The target is a MarR-family DNA-binding transcriptional regulator from Actinomycetes, possibly a single domain of it.

Target sequence: MRTETDIATARRIRTGVAAYSERIRAERAGLLTLTQTAVLGQVYRHGAMTPGEIADRLRAKPQTLTRVLAALEERALISRTPDPADGRQALVTITDAGRATLRDEMHPRDVFGAALIAQELTEEERDLLTIAARLLERLAAAGDPPVRAEP

Starting minibinder sequence: MVDFEELVEYGKKKNLADDEEIKDFEEYYKENKEFFDKVLEKTVNAGKLSLEQLAYKLYFPEGFKDEFEELLNE

Structure prediction before any mutation:
């Protein structure tokens, strides 16, 4: 079975992504606090979310999240609509302005990363990295693996 | 030597947290001073983390506490 090879590949992905992420982490525009960035990022990646779902994923205190959502809404970076399934709660969605602000917040990371790519990689390695990035997106979007099949 | 006040000033300067988040962090520090001082000693002041790396761990929503409590319980 290829399980051991796939485990080794998964390990390399995890450690490499973590190391690269840490290398670029400080490169940010400072348009948003870290909590504001995290909230926008959650809604950007997962679509409409309730405040409870956001709080659970971020392990954020409810009072902090309430204040952050209000600040983001005041800046028109998110919107709230009543949940069709439960009108007492709201669904938080990211707006076009929110996506643009998140992009601008992260842009310095992309500039720094582009400089590293230019410095360290050949043309062929850049092509491979572009493919790898799409594969990582696909893995991140995949549903949970099935449990062991019945006999 | 990096101390707690330097972490607070770094967080304000870099817009890592809003005023209320910083106030909550200051209150938590006052109640857990020995814990935080030991973390500073074992991380930034021992050269294991930069000020920036520690600040990002502290001000990120998932928090500093869980990651470093295991260190202190050993």
């Amino acid at each position: 079975m290829r399980t051991e090879t796939d485990i080794a590949t998964a390990r390399r992905i995890r450690t490499g992504v973590a190391a690269y992420s840490e290398r670029i982490r400080a490169e940010r525009a400072g348009l948003l606090t870290l909590t504001q960035t995290a909230v926008l990022g959650q809604v950007y990646r997962h679509g409409a979310m309730t405040p409870g779902e956001i709080a659970d994923r971020l392990r954020a205190k409810p009072q902090t999240l309430t204040r952050v959502l209000a600040a983001l809404e005041e800046r028109a970076l998110i919107s709230r609509t009543p949940d069709p399934a439960d009108g007492r709660q709201a669904l938080v969605t990211i707006t076009d302005a929110g996506r643009a602000t998140l992009r601008d917040e992260m842009h310095p990371r992309d500039v720094f990363g582009a400089a590293l790519i230019a410095q360290e990689l050949t043309e062929e390695e850049r092509d491979l990295l572009t493919i790898a990035a799409r594969l990582l997106e696909r893995l991140a979007a995949a549903g949970d693996p099935p449990v062991r099949a019945e006999p | 030597m990096v101390d707690f006040e330097e972490l607070v000033e770094y967080g304000k300067k870099k817009n890592l947290a809003d005023d209320e988040e910083i106030k909550d962090f200051e209150e938590y520090y006052k109640e857990n001073k020995e814990f935080f001082d030991k973390v500073l000693e074992k991380t930034v002041n021992a050269g294991k983390l930069s000020l920036e790396q520690l600040a990002y761990k502290l001000y990120f929503p998932e928090g500093f506490k869980d990651e470093f409590e295991e260190l202190l319980n050993e």

Every structure and outcome here is a computed prediction rather than a laboratory measurement.

## Mutant 1

The binder swaps are p.Ala17Val + p.Glu20Arg + p.Glu52Asp. In the starting design, the first parent, Ala17 grazes target Thr33, Glu20 rests against target Arg67, and Glu52 against target Ala26. When these swaps are applied, contact with the target should weaken greatly. No reliable pose emerges. Arg20 may repel target Arg67, although its effect is not isolated.

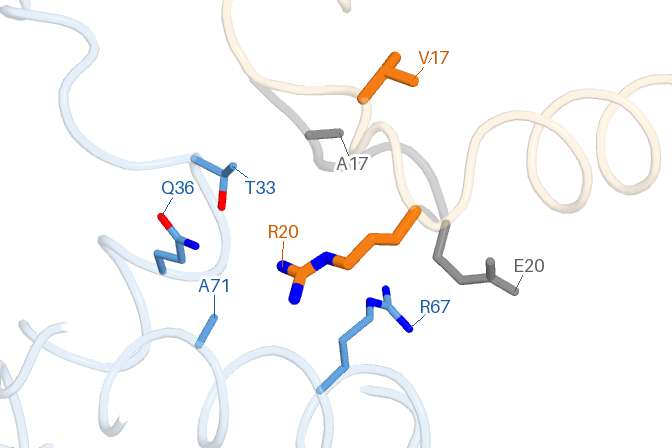
The swaps p.Glu20Arg + p.Ala17Val are laid onto the parent's pose near target Thr33 and Arg67, with old side chains gray, new ones orange and target residues blue. These views use one predicted model apiece and draw its polar contacts as dashes; some don't hold up in repeat predictions, and the text doesn't count them.

## Mutant 2

In p.Leu16Gln + p.Asp18Trp + p.Glu62Tyr, loop residue Leu16 starts against target Leu34, their backbones hydrogen-bonded. Asp18 forms a salt bridge with target Arg67, and Glu62 lies against target Leu58 and Arg59. The swaps render the binder far less potent in the prediction. Its placement becomes uncertain, perhaps because a hydrophobic contact and a charge pair are removed together.

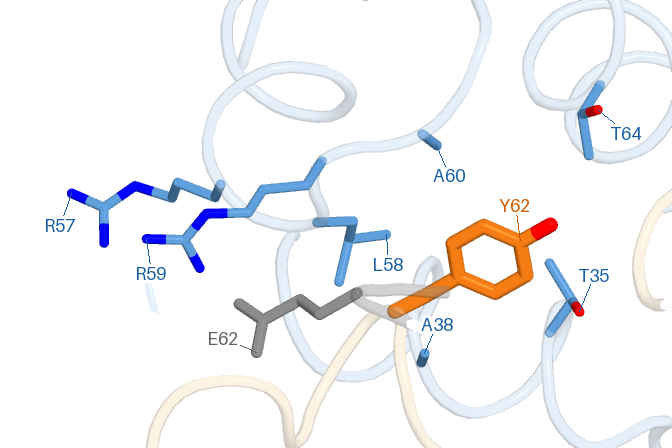
The swap p.Glu62Tyr is shown near target Leu58 and Arg59.

## Mutant 3

Next comes p.Gln53Arg + p.Tyr56Arg + p.Glu62Arg. In helix 3, Gln53 hydrogen-bonds to target Glu22, and Tyr56 covers target Arg25, Arg28 and Leu34. Glu62 meets target Leu58 and Arg59. As a result of the swaps, predicted affinity roughly holds, and the parent stays. Arg53 gains a salt bridge to target Glu22, while Arg62 loosens its contacts. Arg56 still lies against target Arg25 and Leu34 but brings positive charge near target Arg25 and Arg109. Gains and losses may cancel.

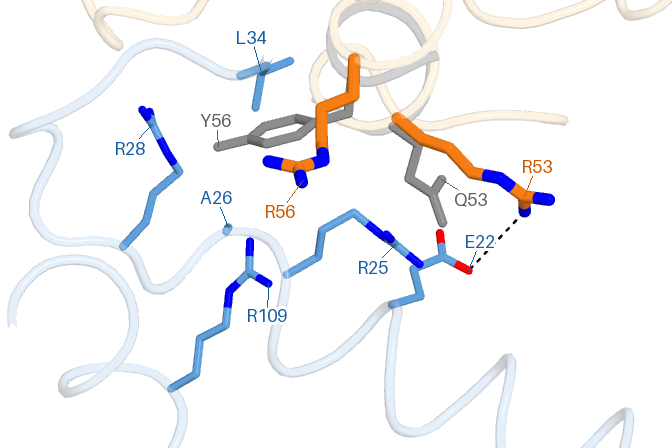
The swaps p.Tyr56Arg + p.Gln53Arg are shown with target Glu22, Arg25, Leu34 and Arg109.

## Mutant 4

The set p.Asp18Gln + p.Gln53Arg + p.Pro61Thr alters residues touching target Arg67, Glu22 and Thr35, respectively. It makes modelled binding weaker. The pose shifts, Gln18 trades the salt bridge for contacts with target Gln36 and Val68, and Thr61 only brushes target residues 58 to 61. This time Arg53 finds no steady partner, so its earlier salt bridge seems to depend on context.

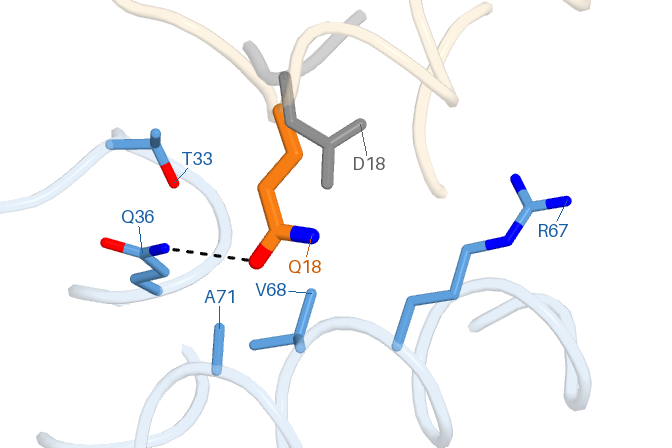
The swap p.Asp18Gln is shown near target Gln36, Arg67 and Val68.

## Mutant 5

In p.Asn15Lys + p.Leu40Ile + p.Gly63Gln, only Asn15 has steady contacts beforehand, hydrogen-bonding with target Arg28 and Gly30. With these swaps, contact with the target should strengthen, and this mutant becomes the parent. Lys15 keeps only the backbone bond to target Arg28, and Ile40 makes no steady contact. Gln63, in helix 4, lies against target Leu58 and hydrogen-bonds to its backbone, an anchor that may explain the gain. The pose also shifts, bringing binder Asp18 and Glu21 onto target Thr33.

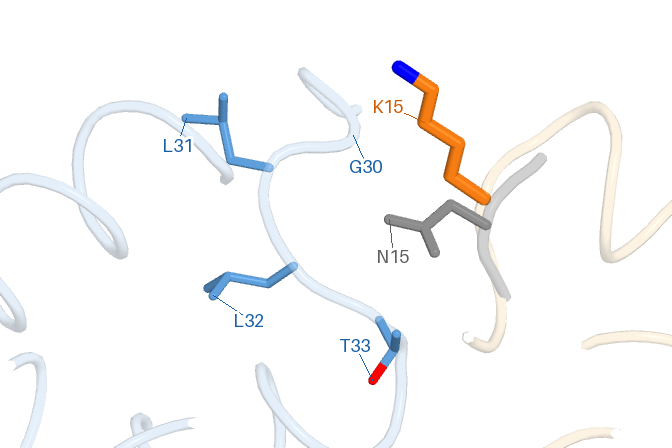
The swap p.Asn15Lys is shown beside target residues Gly30 to Thr33.

## Mutant 6

Before p.Leu16Ala + p.Tyr28Phe + p.Glu52Met, binder Leu16 nestles against target Arg28 and Leu34, Tyr28 meets target Lys61, and Glu52 grazes target Ala26. The swaps render the binder much less potent, by prediction. No dependable pose remains. One plausible cause is that alanine is too small to fill leucine's place.

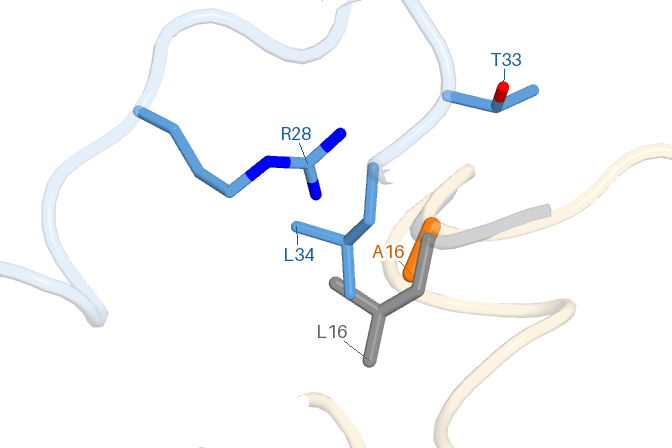
The swap p.Leu16Ala is shown with target Arg28, Thr33 and Leu34.

## Mutant 7

The swaps p.Lys14Arg + p.Lys15Phe + p.Glu21Lys replace two lysines whose backbones bond to target Arg28, and a glutamate that hydrogen-bonds to target Thr33 and touches target Val68. As a result, computed affinity decreases sharply. The binder has no convincing placement. Lysine cannot accept a hydrogen bond as Glu21 can, which may contribute.

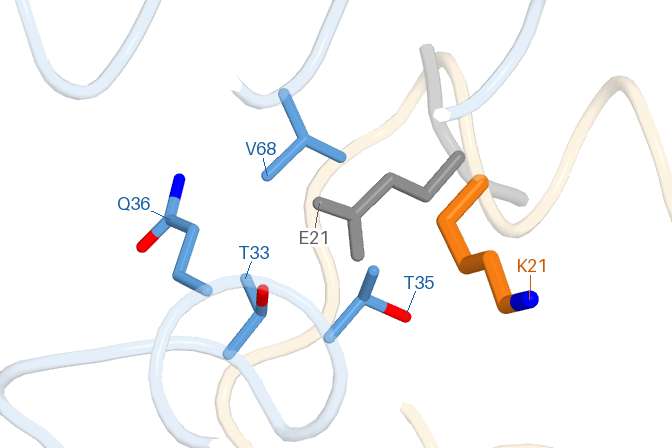
The swap p.Glu21Lys is laid onto the parent's pose near target Thr33 and Val68.

## Mutant 8

With p.Gln53Met + p.Tyr56Ala, the outgoing glutamine lightly touches target Glu22, and the tyrosine spans target Arg25, Arg28 and Leu34. The pair makes predicted binding weaker. Met53 settles against target Glu22 and Arg25, but Ala56 scarcely reaches target Arg25 and Leu34. Since arginine is tolerated at 56 in mutant 3, side-chain reach probably matters more than the aromatic ring.

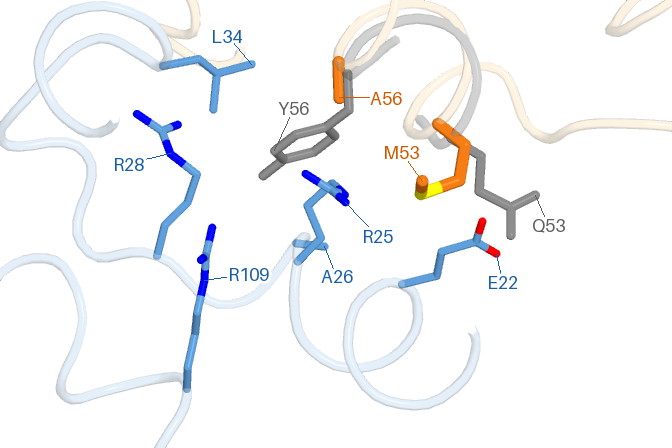
The swaps p.Tyr56Ala + p.Gln53Met are shown with target Glu22, Arg25, Arg28 and Leu34.

## Mutant 9

Both sites in p.Ala17Gln + p.Glu21Asp face target Thr33, Ala17 loosely and Glu21 through a hydrogen bond. When the pair is applied, contact with the target should weaken markedly. Gln17 remains peripheral, while the shorter Asp21 leaves target Thr33 and Val68 for a salt bridge with target Arg67. Binder Asp18 also pairs with that arginine, and binder Tyr28 loses target Lys61. Extra salt bridges apparently do not compensate for the lost contacts.

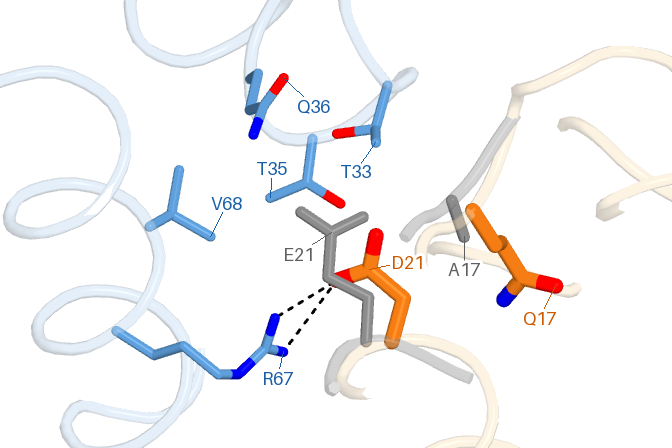
The swaps p.Glu21Asp + p.Ala17Gln are shown near target Thr33, Arg67 and Val68.

## Mutant 10

The pair p.Glu20Gly + p.Lys57Leu changes residues that merely skim target Arg67 and Glu22, respectively. It renders the binder less potent in the model. Gly20 stays marginal, Leu57 has no steady contact, and binder Gln63 loses its bond to target Leu58. Removing two charges near opposite ones could be costly, and glycine may loosen helix 2.

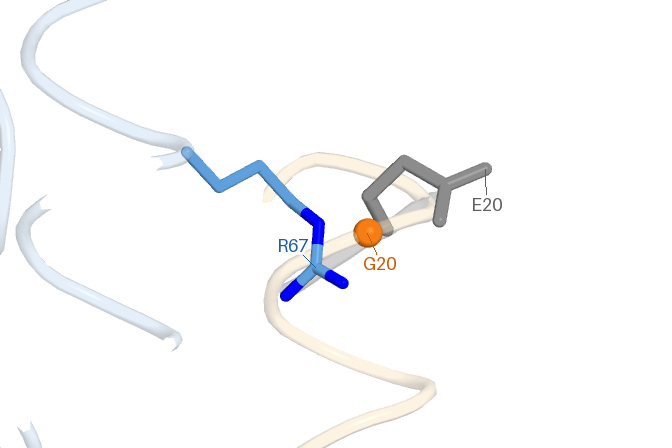
The swap p.Glu20Gly is shown beside target Arg67.

## Mutant 11

Ahead of p.Lys14Glu + p.Thr43Phe + p.Glu62Asp, the Lys14 backbone bonds to target Arg28, Thr43 has no steady partner, and Glu62 brushes target Arg59. As a result of the swaps, expected affinity decreases. All three sites keep their contact patterns. Elsewhere, binder Asp18 leaves target Thr33, while binder Glu20 and Asp24 gain polar bonds to target Arg67 and Thr64, respectively. These changes offer no clear explanation.

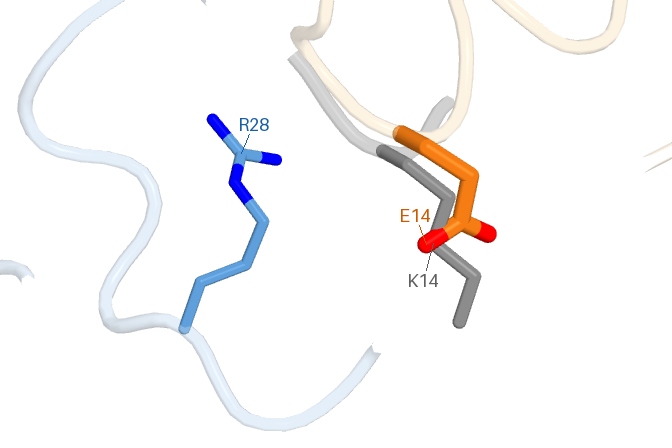
The swap p.Lys14Glu is shown beside target Arg28.

## Mutant 12

In p.Leu16Asp + p.Asp24Glu + p.Gln63Asp, the original residues hold target Arg28 and Leu34 (Leu16), Arg67 (Asp24, by a salt bridge) and Leu58 (Gln63). The swaps make computed binding much weaker. No trustworthy pose is found. Placing charged aspartates against two target leucines is a likely cause, since shielding a charge from water is costly.

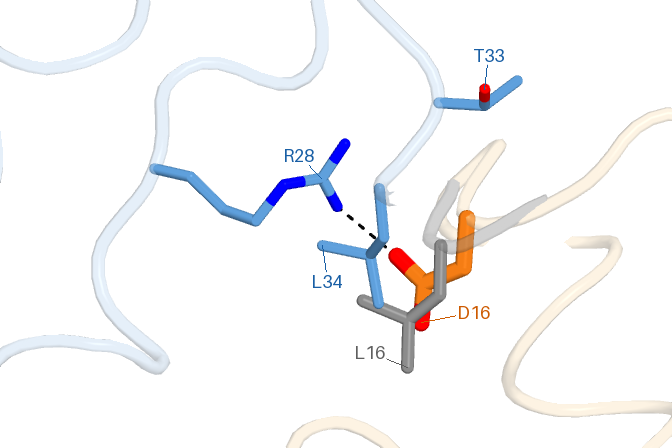
The swap p.Leu16Asp is shown with target Arg28, Thr33 and Leu34.

## Mutant 13

The pair p.Ala17Val + p.Glu20Leu replaces residues in faint contact with target Thr33 and Arg67, respectively. When it is applied, contact with the target should weaken substantially. Both new residues touch the same partners just as faintly, leaving the drop unexplained by contacts. Branched valine might strain the loop, or Glu20's charge might help at a distance.

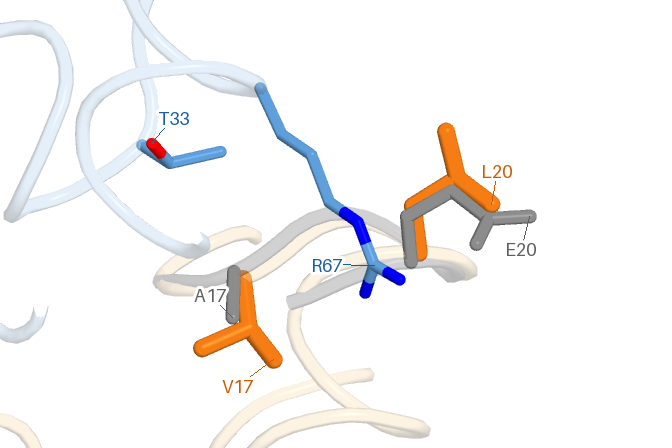
The swaps p.Glu20Leu + p.Ala17Val are shown near target Thr33 and Arg67.

## Mutant 14

Before p.Glu21Asp + p.Asp24Pro + p.Phe60Val, Glu21 bonds to target Thr33, Asp24 pairs with target Arg67, and loop residue Phe60 covers target Leu34, Thr35 and Ala38. The swaps render the binder far less potent, as modelled. Its position cannot be assigned with confidence. Proline may disrupt helix 2, and valine offers less hydrophobic surface than phenylalanine.

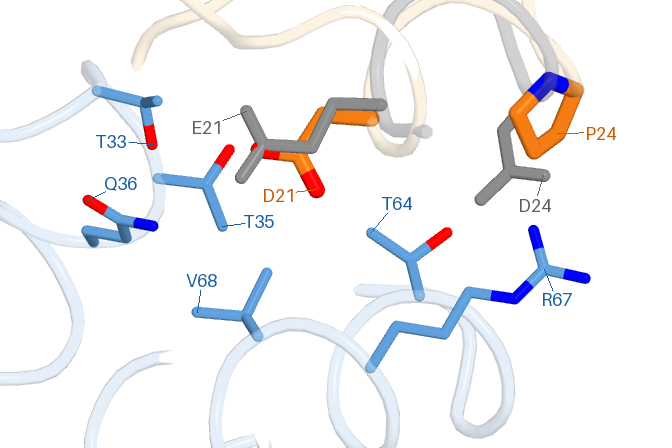
The swaps p.Glu21Asp + p.Asp24Pro are laid onto the parent's pose near target Thr33 and Arg67.

## Mutant 15

In p.Lys15Asn + p.Gln53Glu + p.Tyr59Ala, Lys15 begins with a backbone bond to target Arg28, Gln53 grazes target Glu22, and Tyr59 touches target Leu34. As a result of the swaps, predicted affinity increases, and this mutant becomes the parent. The restored Asn15 regains its hydrogen bond to the target Gly30 backbone, and Ala59 still reaches target Leu34. The regained bond may outweigh the like charges of Glu53 and target Glu22.

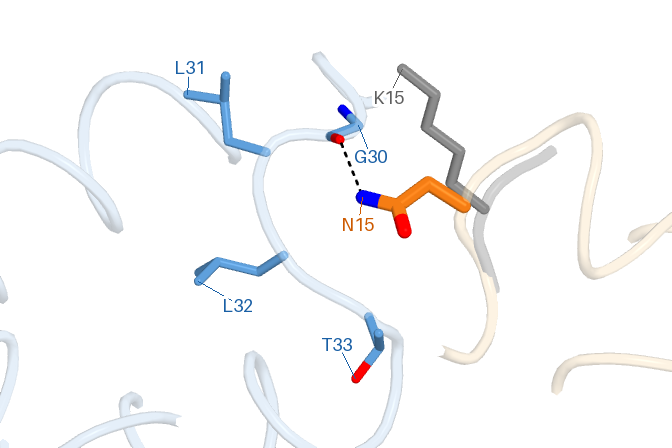
The swap p.Lys15Asn is shown beside target residues Gly30 to Thr33.

## Mutant 16

For p.Ala17Lys + p.Phe36Ile, Ala17 lightly touches target Thr33, and Phe36, in helix 2, has no steady target contact. The pair makes modelled binding stronger and is carried forward. Neither site gains a contact, and binder Asp24 packs less against target Arg67 while keeping its salt bridge. The contacts do not account for the improvement.

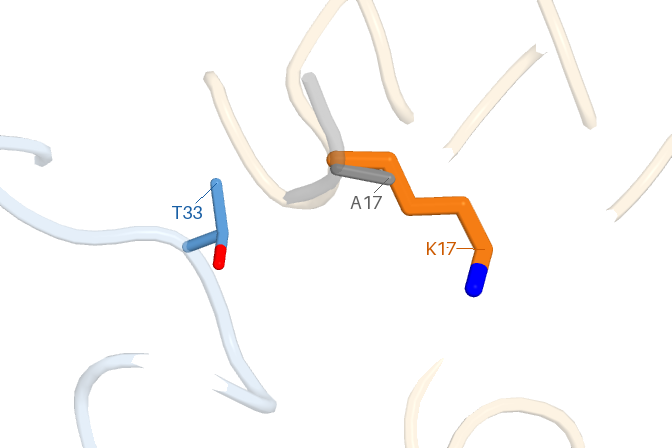
The swap p.Ala17Lys is shown beside target Thr33.

## What the target favors

Mutant 16 is the best design overall, with a confidently modelled interface and far better predicted binding than the start. It carries p.Ala17Lys + p.Phe36Ile + p.Leu40Ile + p.Gln53Glu + p.Tyr59Ala + p.Gly63Gln.

Final sequence: MVDFEELVEYGKKKNLKDDEEIKDFEEYYKENKEFIDKVIEKTVNAGKLSLEELAYKLAFPEQFKDEFEELLNE

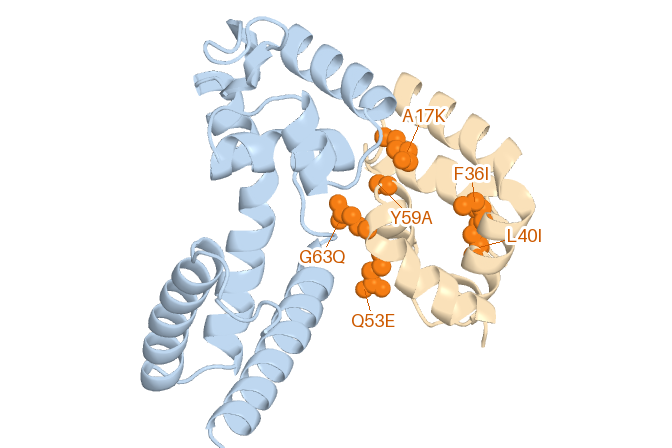
The final complex shows the target in pale blue and the binder in pale orange, with side chains that differ from the start as orange spheres.

The predictions favor a hydrophobic cluster around target Leu34, made from binder Leu16, Phe60 and a long side chain such as tyrosine at 56. Alanine suffices at binder position 59. Binder residues 14 to 16 secure this region with backbone hydrogen bonds to target Arg28 and Leu34, and Asn15 adds one to target Gly30. On the flanks, the predictions favor binder Glu21 reaching target Thr33, acidic residues at 20 and 24 near target Arg67, and Gln63 bonding to the target Leu58 backbone.

Because the swaps come in groups, individual effects remain inferences. Still, the predictions argue against small or polar replacements for binder Leu16, shortening or reversing the charge of Glu21, valine at 17, and glycine or proline in helix 2. They also give little reason to trade the binder's contacts with target Thr33 for extra salt bridges.